Biochemist: The target is a conserved domain protein from Ruminococcus: MLVSTENGTVLIDSFADIEAVIRRSAADGTAEIWLSGDAHYPAIAILLNGDHACVDFFGTDNGNIKMTPGNYPHEIMFRAGGEEWLAPANAVISLDEAVLCAEEFCHSLNLPACVTWQDGV

The starting antibody Fv, numbered sequentially along each of its heavy (HC) and light (LC) chains, is: VH: QVQLVQSGAEVKKPGSSVKVSCKASGGYEIASYFSWVRQAPGQGLEYLGYIELGLGTARYNQKFKGRVTITADKSTSTAYMELSSLRSEDTAVYYCARYIRYVSFGELRFYWGQGTMVTVSS VL: DVVMTQSPLSLPVTLGQPASISCRSSQSLLYGGSNYLLYWFQQRPGQSPRRLIYKASNRYSGVPDRFSGSGSGTDFTLKISRVEAEDVGVYYCMQSLDEIFTFGQGTKLEIK

Predicted starting complex, target first:
Amino acid sequence: MLVSTENGTVLIDSFADIEAVIRRSAADGTAEIWLSGDAHYPAIAILLNGDHACVDFFGTDNGNIKMTPGNYPHEIMFRAGGEEWLAPANAVISLDEAVLCAEEFCHSLNLPACVTWQDGV
Amino acid sequence: QVQLVQSGAEVKKPGSSVKVSCKASGGYEIASYFSWVRQAPGQGLEYLGYIELGLGTARYNQKFKGRVTITADKSTSTAYMELSSLRSEDTAVYYCARYIRYVSFGELRFYWGQGTMVTVSS
Amino acid sequence: DVVMTQSPLSLPVTLGQPASISCRSSQSLLYGGSNYLLYWFQQRPGQSPRRLIYKASNRYSGVPDRFSGSGSGTDFTLKISRVEAEDVGVYYCMQSLDEIFTFGQGTKLEIK
Repeated sequence: MLVSTENGTVLIDSFADIEAVIRRSAADGTAEIWLSGDAHYPAIAILLNGDHACVDFFGTDNGNIKMTPGNYPHEIMFRAGGEEWLAPANAVISLDEAVLCAEEFCHSLNLPACVTWQDGV
Repeated sequence: QVQLVQSGAEVKKPGSSVKVSCKASGGYEIASYFSWVRQAPGQGLEYLGYIELGLGTARYNQKFKGRVTITADKSTSTAYMELSSLRSEDTAVYYCARYIRYVSFGELRFYWGQGTMVTVSS
Repeated sequence: DVVMTQSPLSLPVTLGQPASISCRSSQSLLYGGSNYLLYWFQQRPGQSPRRLIYKASNRYSGVPDRFSGSGSGTDFTLKISRVEAEDVGVYYCMQSLDEIFTFGQGTKLEIK
């Protein structure tokens, strides 16, 4: 998998190592991580803040865009594109759910089944 | 923070071509777009087209079909806009803009370059 | 093509007073059931455009709260609650419903 963070893009083949990047990044506060195969699509973007996440799925370069649903009681601040974003409660999932989505994505290179996705803009 | 730096001003003769560059610092390759917008003196903004950085897919405003080419170099995070068969009407400031299409909040995160003046004169 | 029409094209305002700029699209900008793909930009004299509002009513980070956007369907409004000297410039609406974006003609805001 190509793994992109604010520090650059690296190739990581072990999901255990990808999970460690995700969990370590979340523990440091807000983070943004992108996962893709060699073809750049499909891809997921993982927004992290502590034990909270929001995941975007990109099937192609201009379509098939999905976003995680949530039932979190409060808005959560993330950083996306280097700027703050106050995510609505209905877009926030747990860190554990985000890791599960990442694992399924790394295995299938397809929309993860671990959550019920909603259509994005 | 994403920052965009464009190439310097150009003076061109009618019938020639111009190629303007736009280098980004920061940001990601996937779901990331470079757009080109121009503004003739005293006029409004006019969209030329975009390139998606991941696959290099470009799309153009039909007004400029056949004259504009937008490309990118992923390794340097640089986009290029080439306009051919220049006319005096093409005298404008050419802006690059970068945006990231985040689904979660439906925001096109626009970051604008400083602009490149292209003057087309005999 | 989605045609964007702004009014007024010139807007003189007394310092400290409110300002209101209208934008109309040739078709509904509704996407995904509840999102209007309508954006506002500010261009101060001699500067690049600056982002203000996304999805009709949402301020970008760092935009003062005196700027607000509203509207739905084909009719949208940018409001400035108290105009300051730094607000002088040209304001553009833009649609992103099509892959090829289009802008309104611009509204030039001037003091007095």

All structures and binding outcomes here are computed predictions rather than assay results.

The first edit is HC R109Y, in CDR-H3. Does it undermine the starting design?

Structural biologist: The start has no reliable pose, so the arginine's contacts are unknown. Yes, the edit undermines predicted binding. The variant cannot be placed either, leaving the reason unclear, and the start remains the current lead.

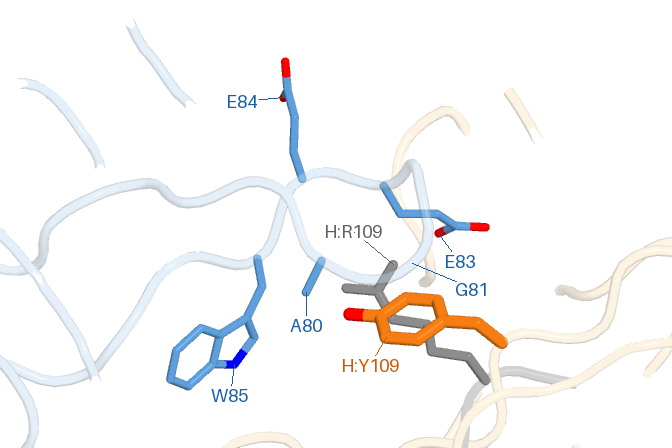
HC R109Y with target E83 and W85; the old side chain is gray, the new one orange and target residues blue. Dashes in these pictures mark polar contacts in a single prediction; only those that persist from model to model count as bonds in the text.

Biochemist: Does HC V103P/LC E99T, in CDR-H3 and CDR-L3, make the antibody stickier?

Structural biologist: Yes, it is predicted to be stickier and becomes the current lead. A pose emerges: HC P103 rests against target D56, F58 and I65, while LC T99 grazes target N62. Proline may stiffen the loop helpfully, but neither edit can be credited alone.

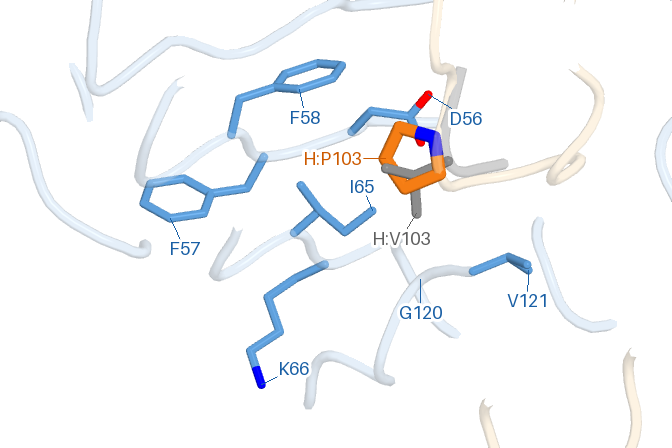
HC V103P with target D56, F58 and I65.

Biochemist: In CDR-H1, HC Y33 hydrogen-bonds to the backbone of target D61. Would Y33Q mature affinity?

Structural biologist: No, it erodes predicted affinity, and the pose becomes uncertain. Glutamine can hydrogen-bond too, but may lack the ring's reach and rigidity.

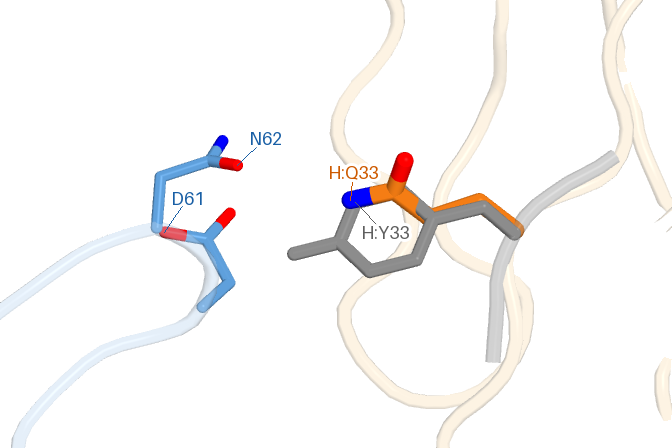
HC Y33Q, laid onto the earlier pose, with target D61 and N62.

Biochemist: HC Y50, in CDR-H2, hydrogen-bonds to target N62. Which binds more strongly, Y50L or the current lead?

Structural biologist: Neither; they look equivalent in the predictions. Leucine makes no consistent target contact, suggesting that the bond is dispensable. The edit is not carried forward.

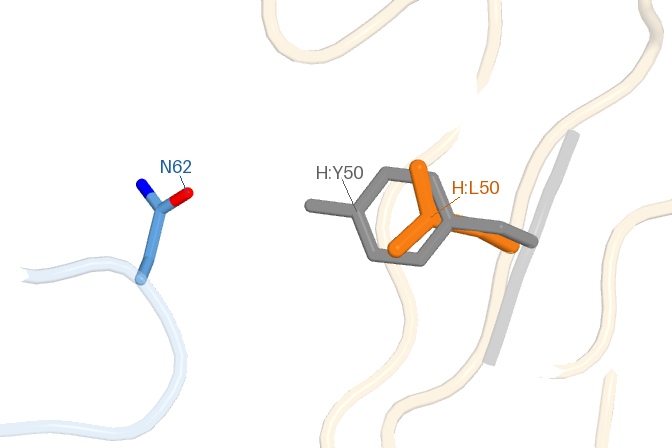
HC Y50L with target N62.

Biochemist: HC Y28, in CDR-H1, lies against target S4, T5, E32 and W34 and hydrogen-bonds to the E32 backbone. Would Y28F make a poorer binder?

Structural biologist: No, it is predicted to be about as good. Phenylalanine keeps the packing without the bond, so the ring probably matters more than the hydroxyl. The current lead keeps tyrosine.

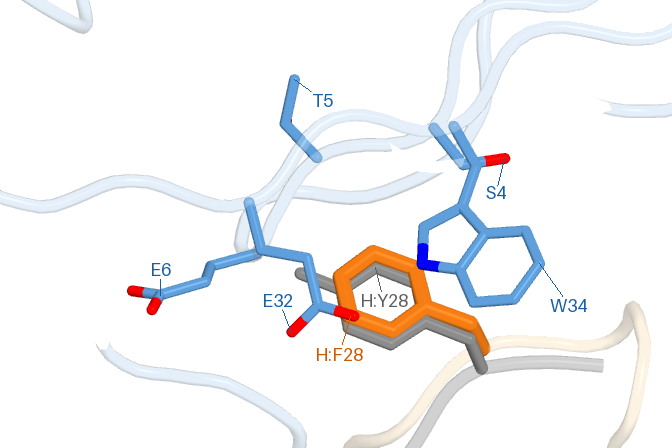
HC Y28F with target S4, T5, E32 and W34.

Biochemist: HC F105, in CDR-H3, touches target A80 and W85. Does F105L undermine what the current lead does well?

Structural biologist: No, it keeps pace in the predictions, though it is not adopted. Leucine touches the same residues, so another hydrophobic side chain seems adequate in this design.

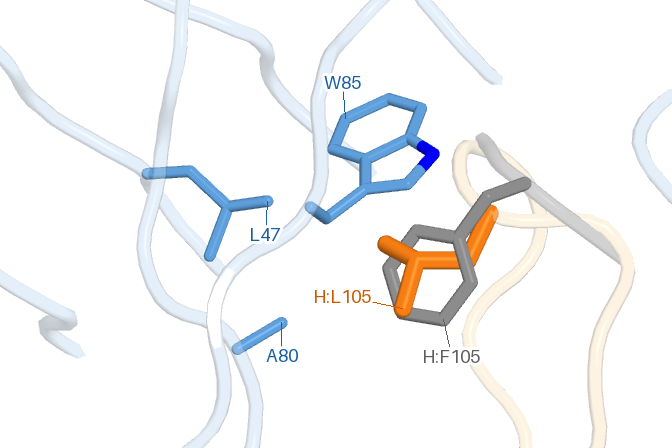
HC F105L with target A80 and W85.

Biochemist: Back at HC Y33 and its bond to target D61, does Y33S make the antibody stickier?

Structural biologist: No, it is modelled as less sticky, with no dependable pose. As with glutamine, polarity alone apparently cannot replace tyrosine.

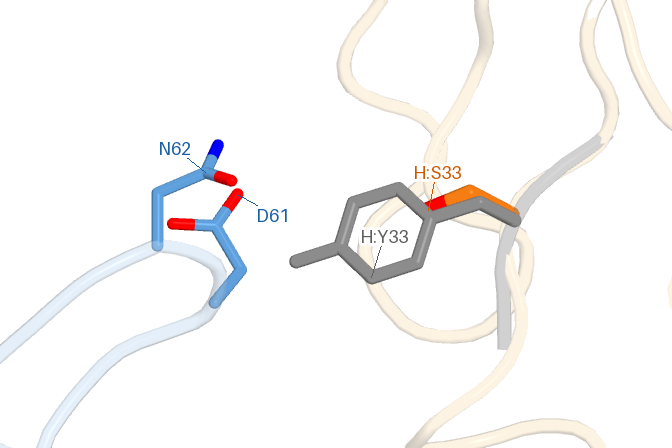
HC Y33S, laid onto the earlier pose, with target D61 and N62.

Biochemist: HC L55, in CDR-H2, contacts target Y41 and D61, and HC F105 contacts target A80 and W85. Would L55Y/F105R mature affinity?

Structural biologist: No, computed affinity erodes and the pose is no longer clear. Tyrosine may crowd its site, or arginine may bring charge onto a nonpolar patch; the effects cannot be separated.

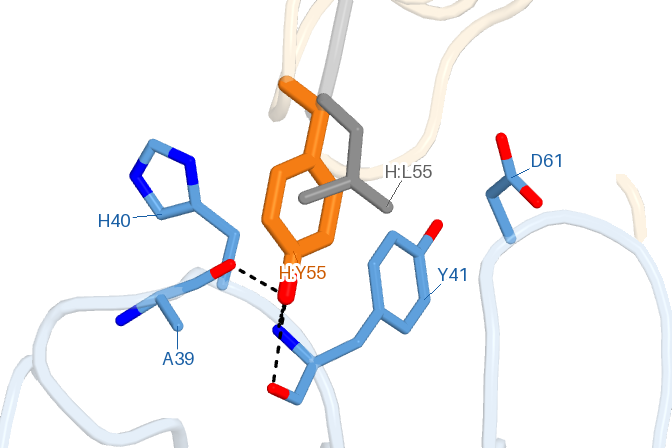
HC L55Y with target Y41 and D61.

Biochemist: HC Y102, in CDR-H3, nestles against target E32, A80 and G81, hydrogen-bonding to E32 and the G81 backbone. How does Y102H rank against the current lead?

Structural biologist: The current lead is predicted to bind more strongly. The variant has no settled pose, perhaps because the shorter histidine cannot span the same partners.

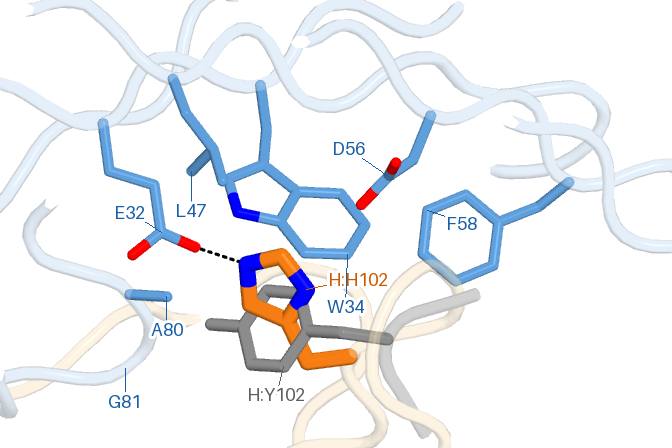
HC Y102H with target E32, A80 and G81.

Biochemist: HC E107, in CDR-H3, sits near the likewise negative target E83. Would E107G make a poorer binder?

Structural biologist: No, a far better one by prediction, and it becomes the current lead. Glycine only brushes target V121, but HC R101 now meets target I65 and HC S104 meets target C54, while HC Y102 loses target W34. Relief of charge repulsion is the likely reason, possibly helped by glycine letting the loop resettle.

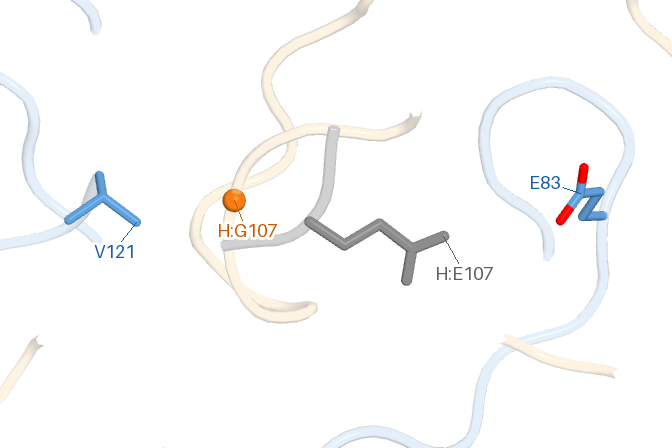
HC E107G with target E83 and V121.

Biochemist: HC F105 now sits among target L47, F78, A80, W85 and A87. Does F105Y undermine that fit?

Structural biologist: Yes, it undermines predicted binding. Tyrosine retains only target W85, probably because its hydroxyl is costly to bury in this hydrophobic pocket.

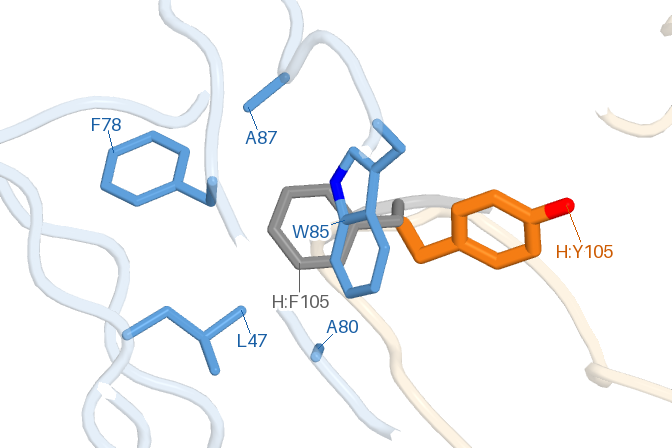
HC F105Y with target L47, F78, A80, W85 and A87.

Biochemist: LC S61, in CDR-L2, scarcely reaches target E84. Does S61N make the antibody stickier?

Structural biologist: Yes, it is expected to be stickier, and it becomes the current lead. Asparagine hydrogen-bonds to the backbone of target E84, its longer side chain presumably bridging a gap that serine leaves.

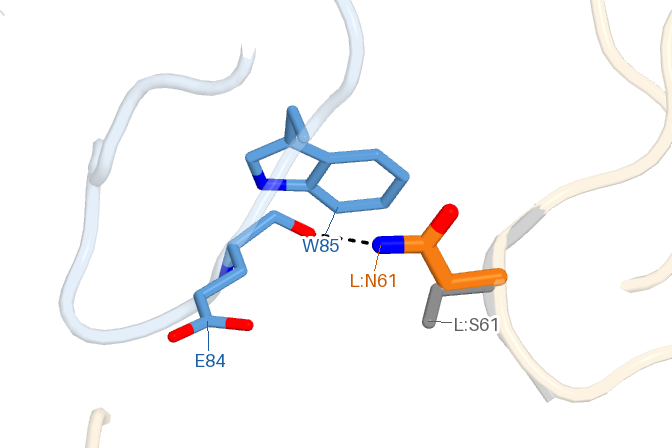
LC S61N with target E84 and W85.

Biochemist: HC Y28 still lies against target S4, T5, E32 and W34, and HC R101, in CDR-H3, against target I65. Would Y28F/R101Y mature affinity?

Structural biologist: No, it erodes predicted affinity. Both positions keep their packing, and HC Y101 even adds packing and a hydrogen bond to target V121's backbone, so the contacts don't explain it. Y28F's earlier neutrality points to R101Y, though that was in a different background.

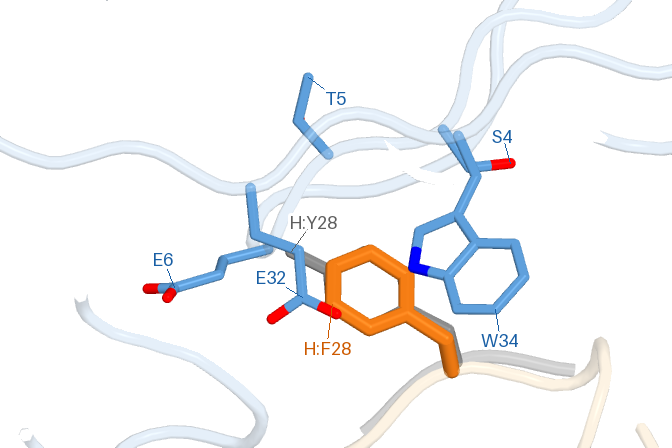
HC Y28F with target S4, T5, E32 and W34.

Biochemist: With HC R101 on target I65 and HC F105 in its pocket, which binds more strongly, R101S/F105Y or the current lead?

Structural biologist: The current lead, by prediction. Serine only skims target F58, K66 and V121, and tyrosine again keeps just target W85. HC P103 trades target G120 for K66, and HC S104 gains target W85. F105Y already hurts alone, so serine's share is unclear.

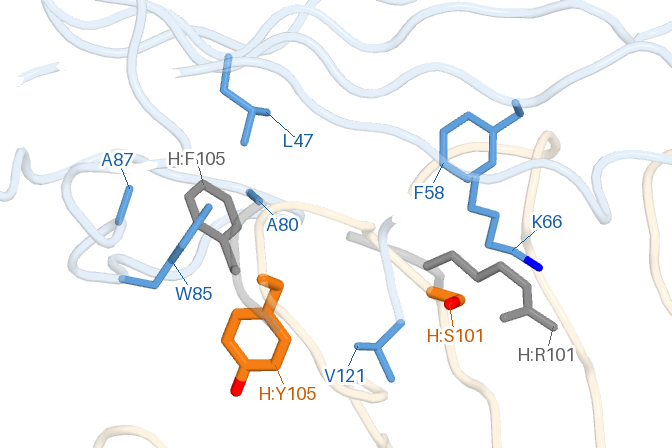
HC R101S/F105Y with target L47, F58, K66, W85 and V121.

Biochemist: Suppose HC F105L returns, now that the phenylalanine touches target L47, F78 and A87 as well as A80 and W85. Would the binder be poorer?

Structural biologist: Yes, it is predicted to be poorer. Leucine loses target A80 and keeps the rest. The same edit was neutral earlier, which suggests that the larger ring matters once the loop engages the whole pocket.

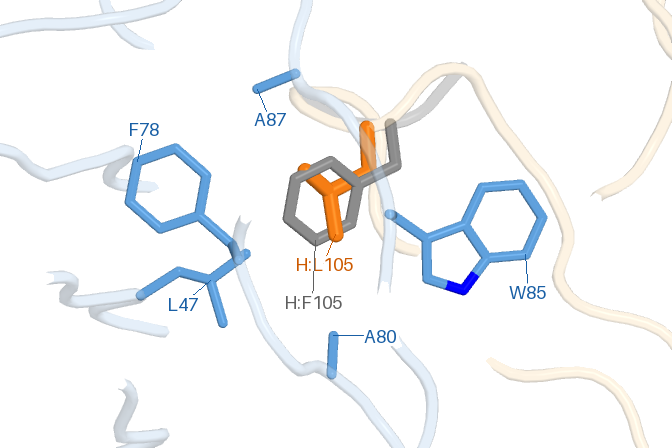
HC F105L with target L47, F78, A80, W85 and A87.

Biochemist: HC I30, in CDR-H1, fits against target W34, H40, Y41 and A43. Does I30F undermine that?

Structural biologist: Yes, modelled binding suffers. Phenylalanine keeps those neighbors and adds target S36, so lost contacts are not the explanation. The ring may simply fit less comfortably.

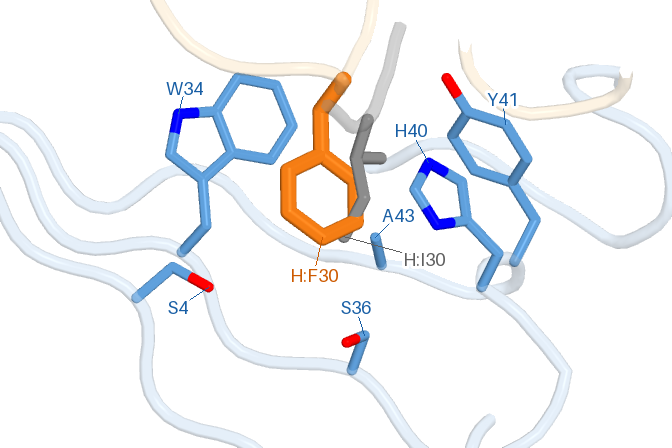
HC I30F with target W34, S36, H40, Y41 and A43.

Biochemist: Next door, HC A31 touches target W34 and F58, and its backbone hydrogen-bonds to target Y41. Does A31W make the antibody stickier?

Structural biologist: No, it is predicted to be far less sticky. Tryptophan contacts target W34, S36, Y41 and A43, but gives up F58 and the bond. HC I30 loses target W34, Y41 and A43, while HC Y28 picks up target E6. The bulky ring probably displaces its neighbor and shifts the loop.

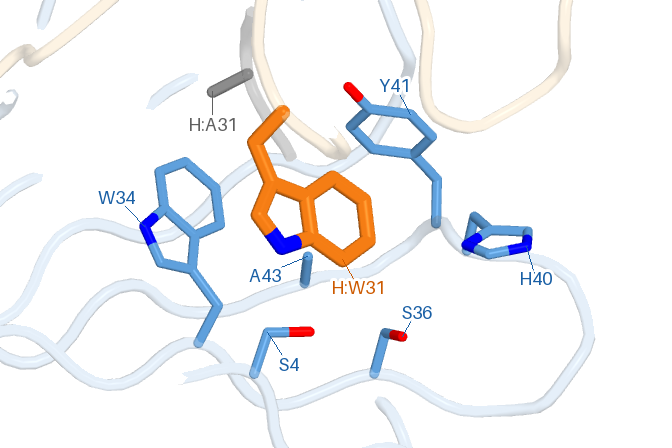
HC A31W, with the old binder laid onto the new pose, beside target W34, S36, Y41 and A43.

Biochemist: Which design is best overall?

Structural biologist: The one carrying HC V103P/E107G and LC E99T/S61N. It is predicted to bind far better than the start, with moderate confidence in its interface: VH: QVQLVQSGAEVKKPGSSVKVSCKASGGYEIASYFSWVRQAPGQGLEYLGYIELGLGTARYNQKFKGRVTITADKSTSTAYMELSSLRSEDTAVYYCARYIRYPSFGGLRFYWGQGTMVTVSS VL: DVVMTQSPLSLPVTLGQPASISCRSSQSLLYGGSNYLLYWFQQRPGQSPRRLIYKASNRYNGVPDRFSGSGSGTDFTLKISRVEAEDVGVYYCMQSLDTIFTFGQGTKLEIK

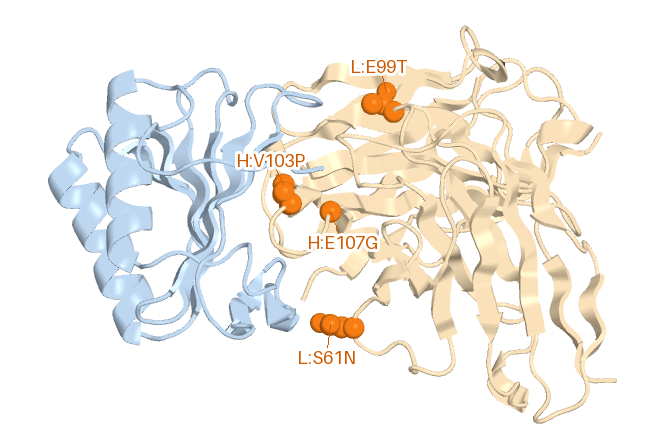
The final complex, with the target pale blue, the binder pale orange and side chains that differ from the start as orange spheres.

Biochemist: What does this target want from a binder?

Structural biologist: The predictions favor an interface centered on CDR-H3: HC F105 filling the hydrophobic pocket by target W85, HC Y102 bonding to target E32 and G81, HC P103 against target F58 and I65, and HC S104 bonding to target D56. They also favor glycine at HC 107 and, less certainly, arginine at HC 101.

In CDR-H1, they favor an aromatic ring at HC 28 and compact HC I30 and A31 around target W34. HC Y33 is worth keeping, although it shows no clear contact in the final interface. Polar partners complete the site, with HC E52 bonding to target Y41, LC N61 to target E84's backbone, and HC Y111 and positively charged LC R51 to target E83.

The predictions argue against negative charge near target E83, bulky rings at HC 30 and 31, histidine at HC 102, and a smaller or more polar side chain at HC 105.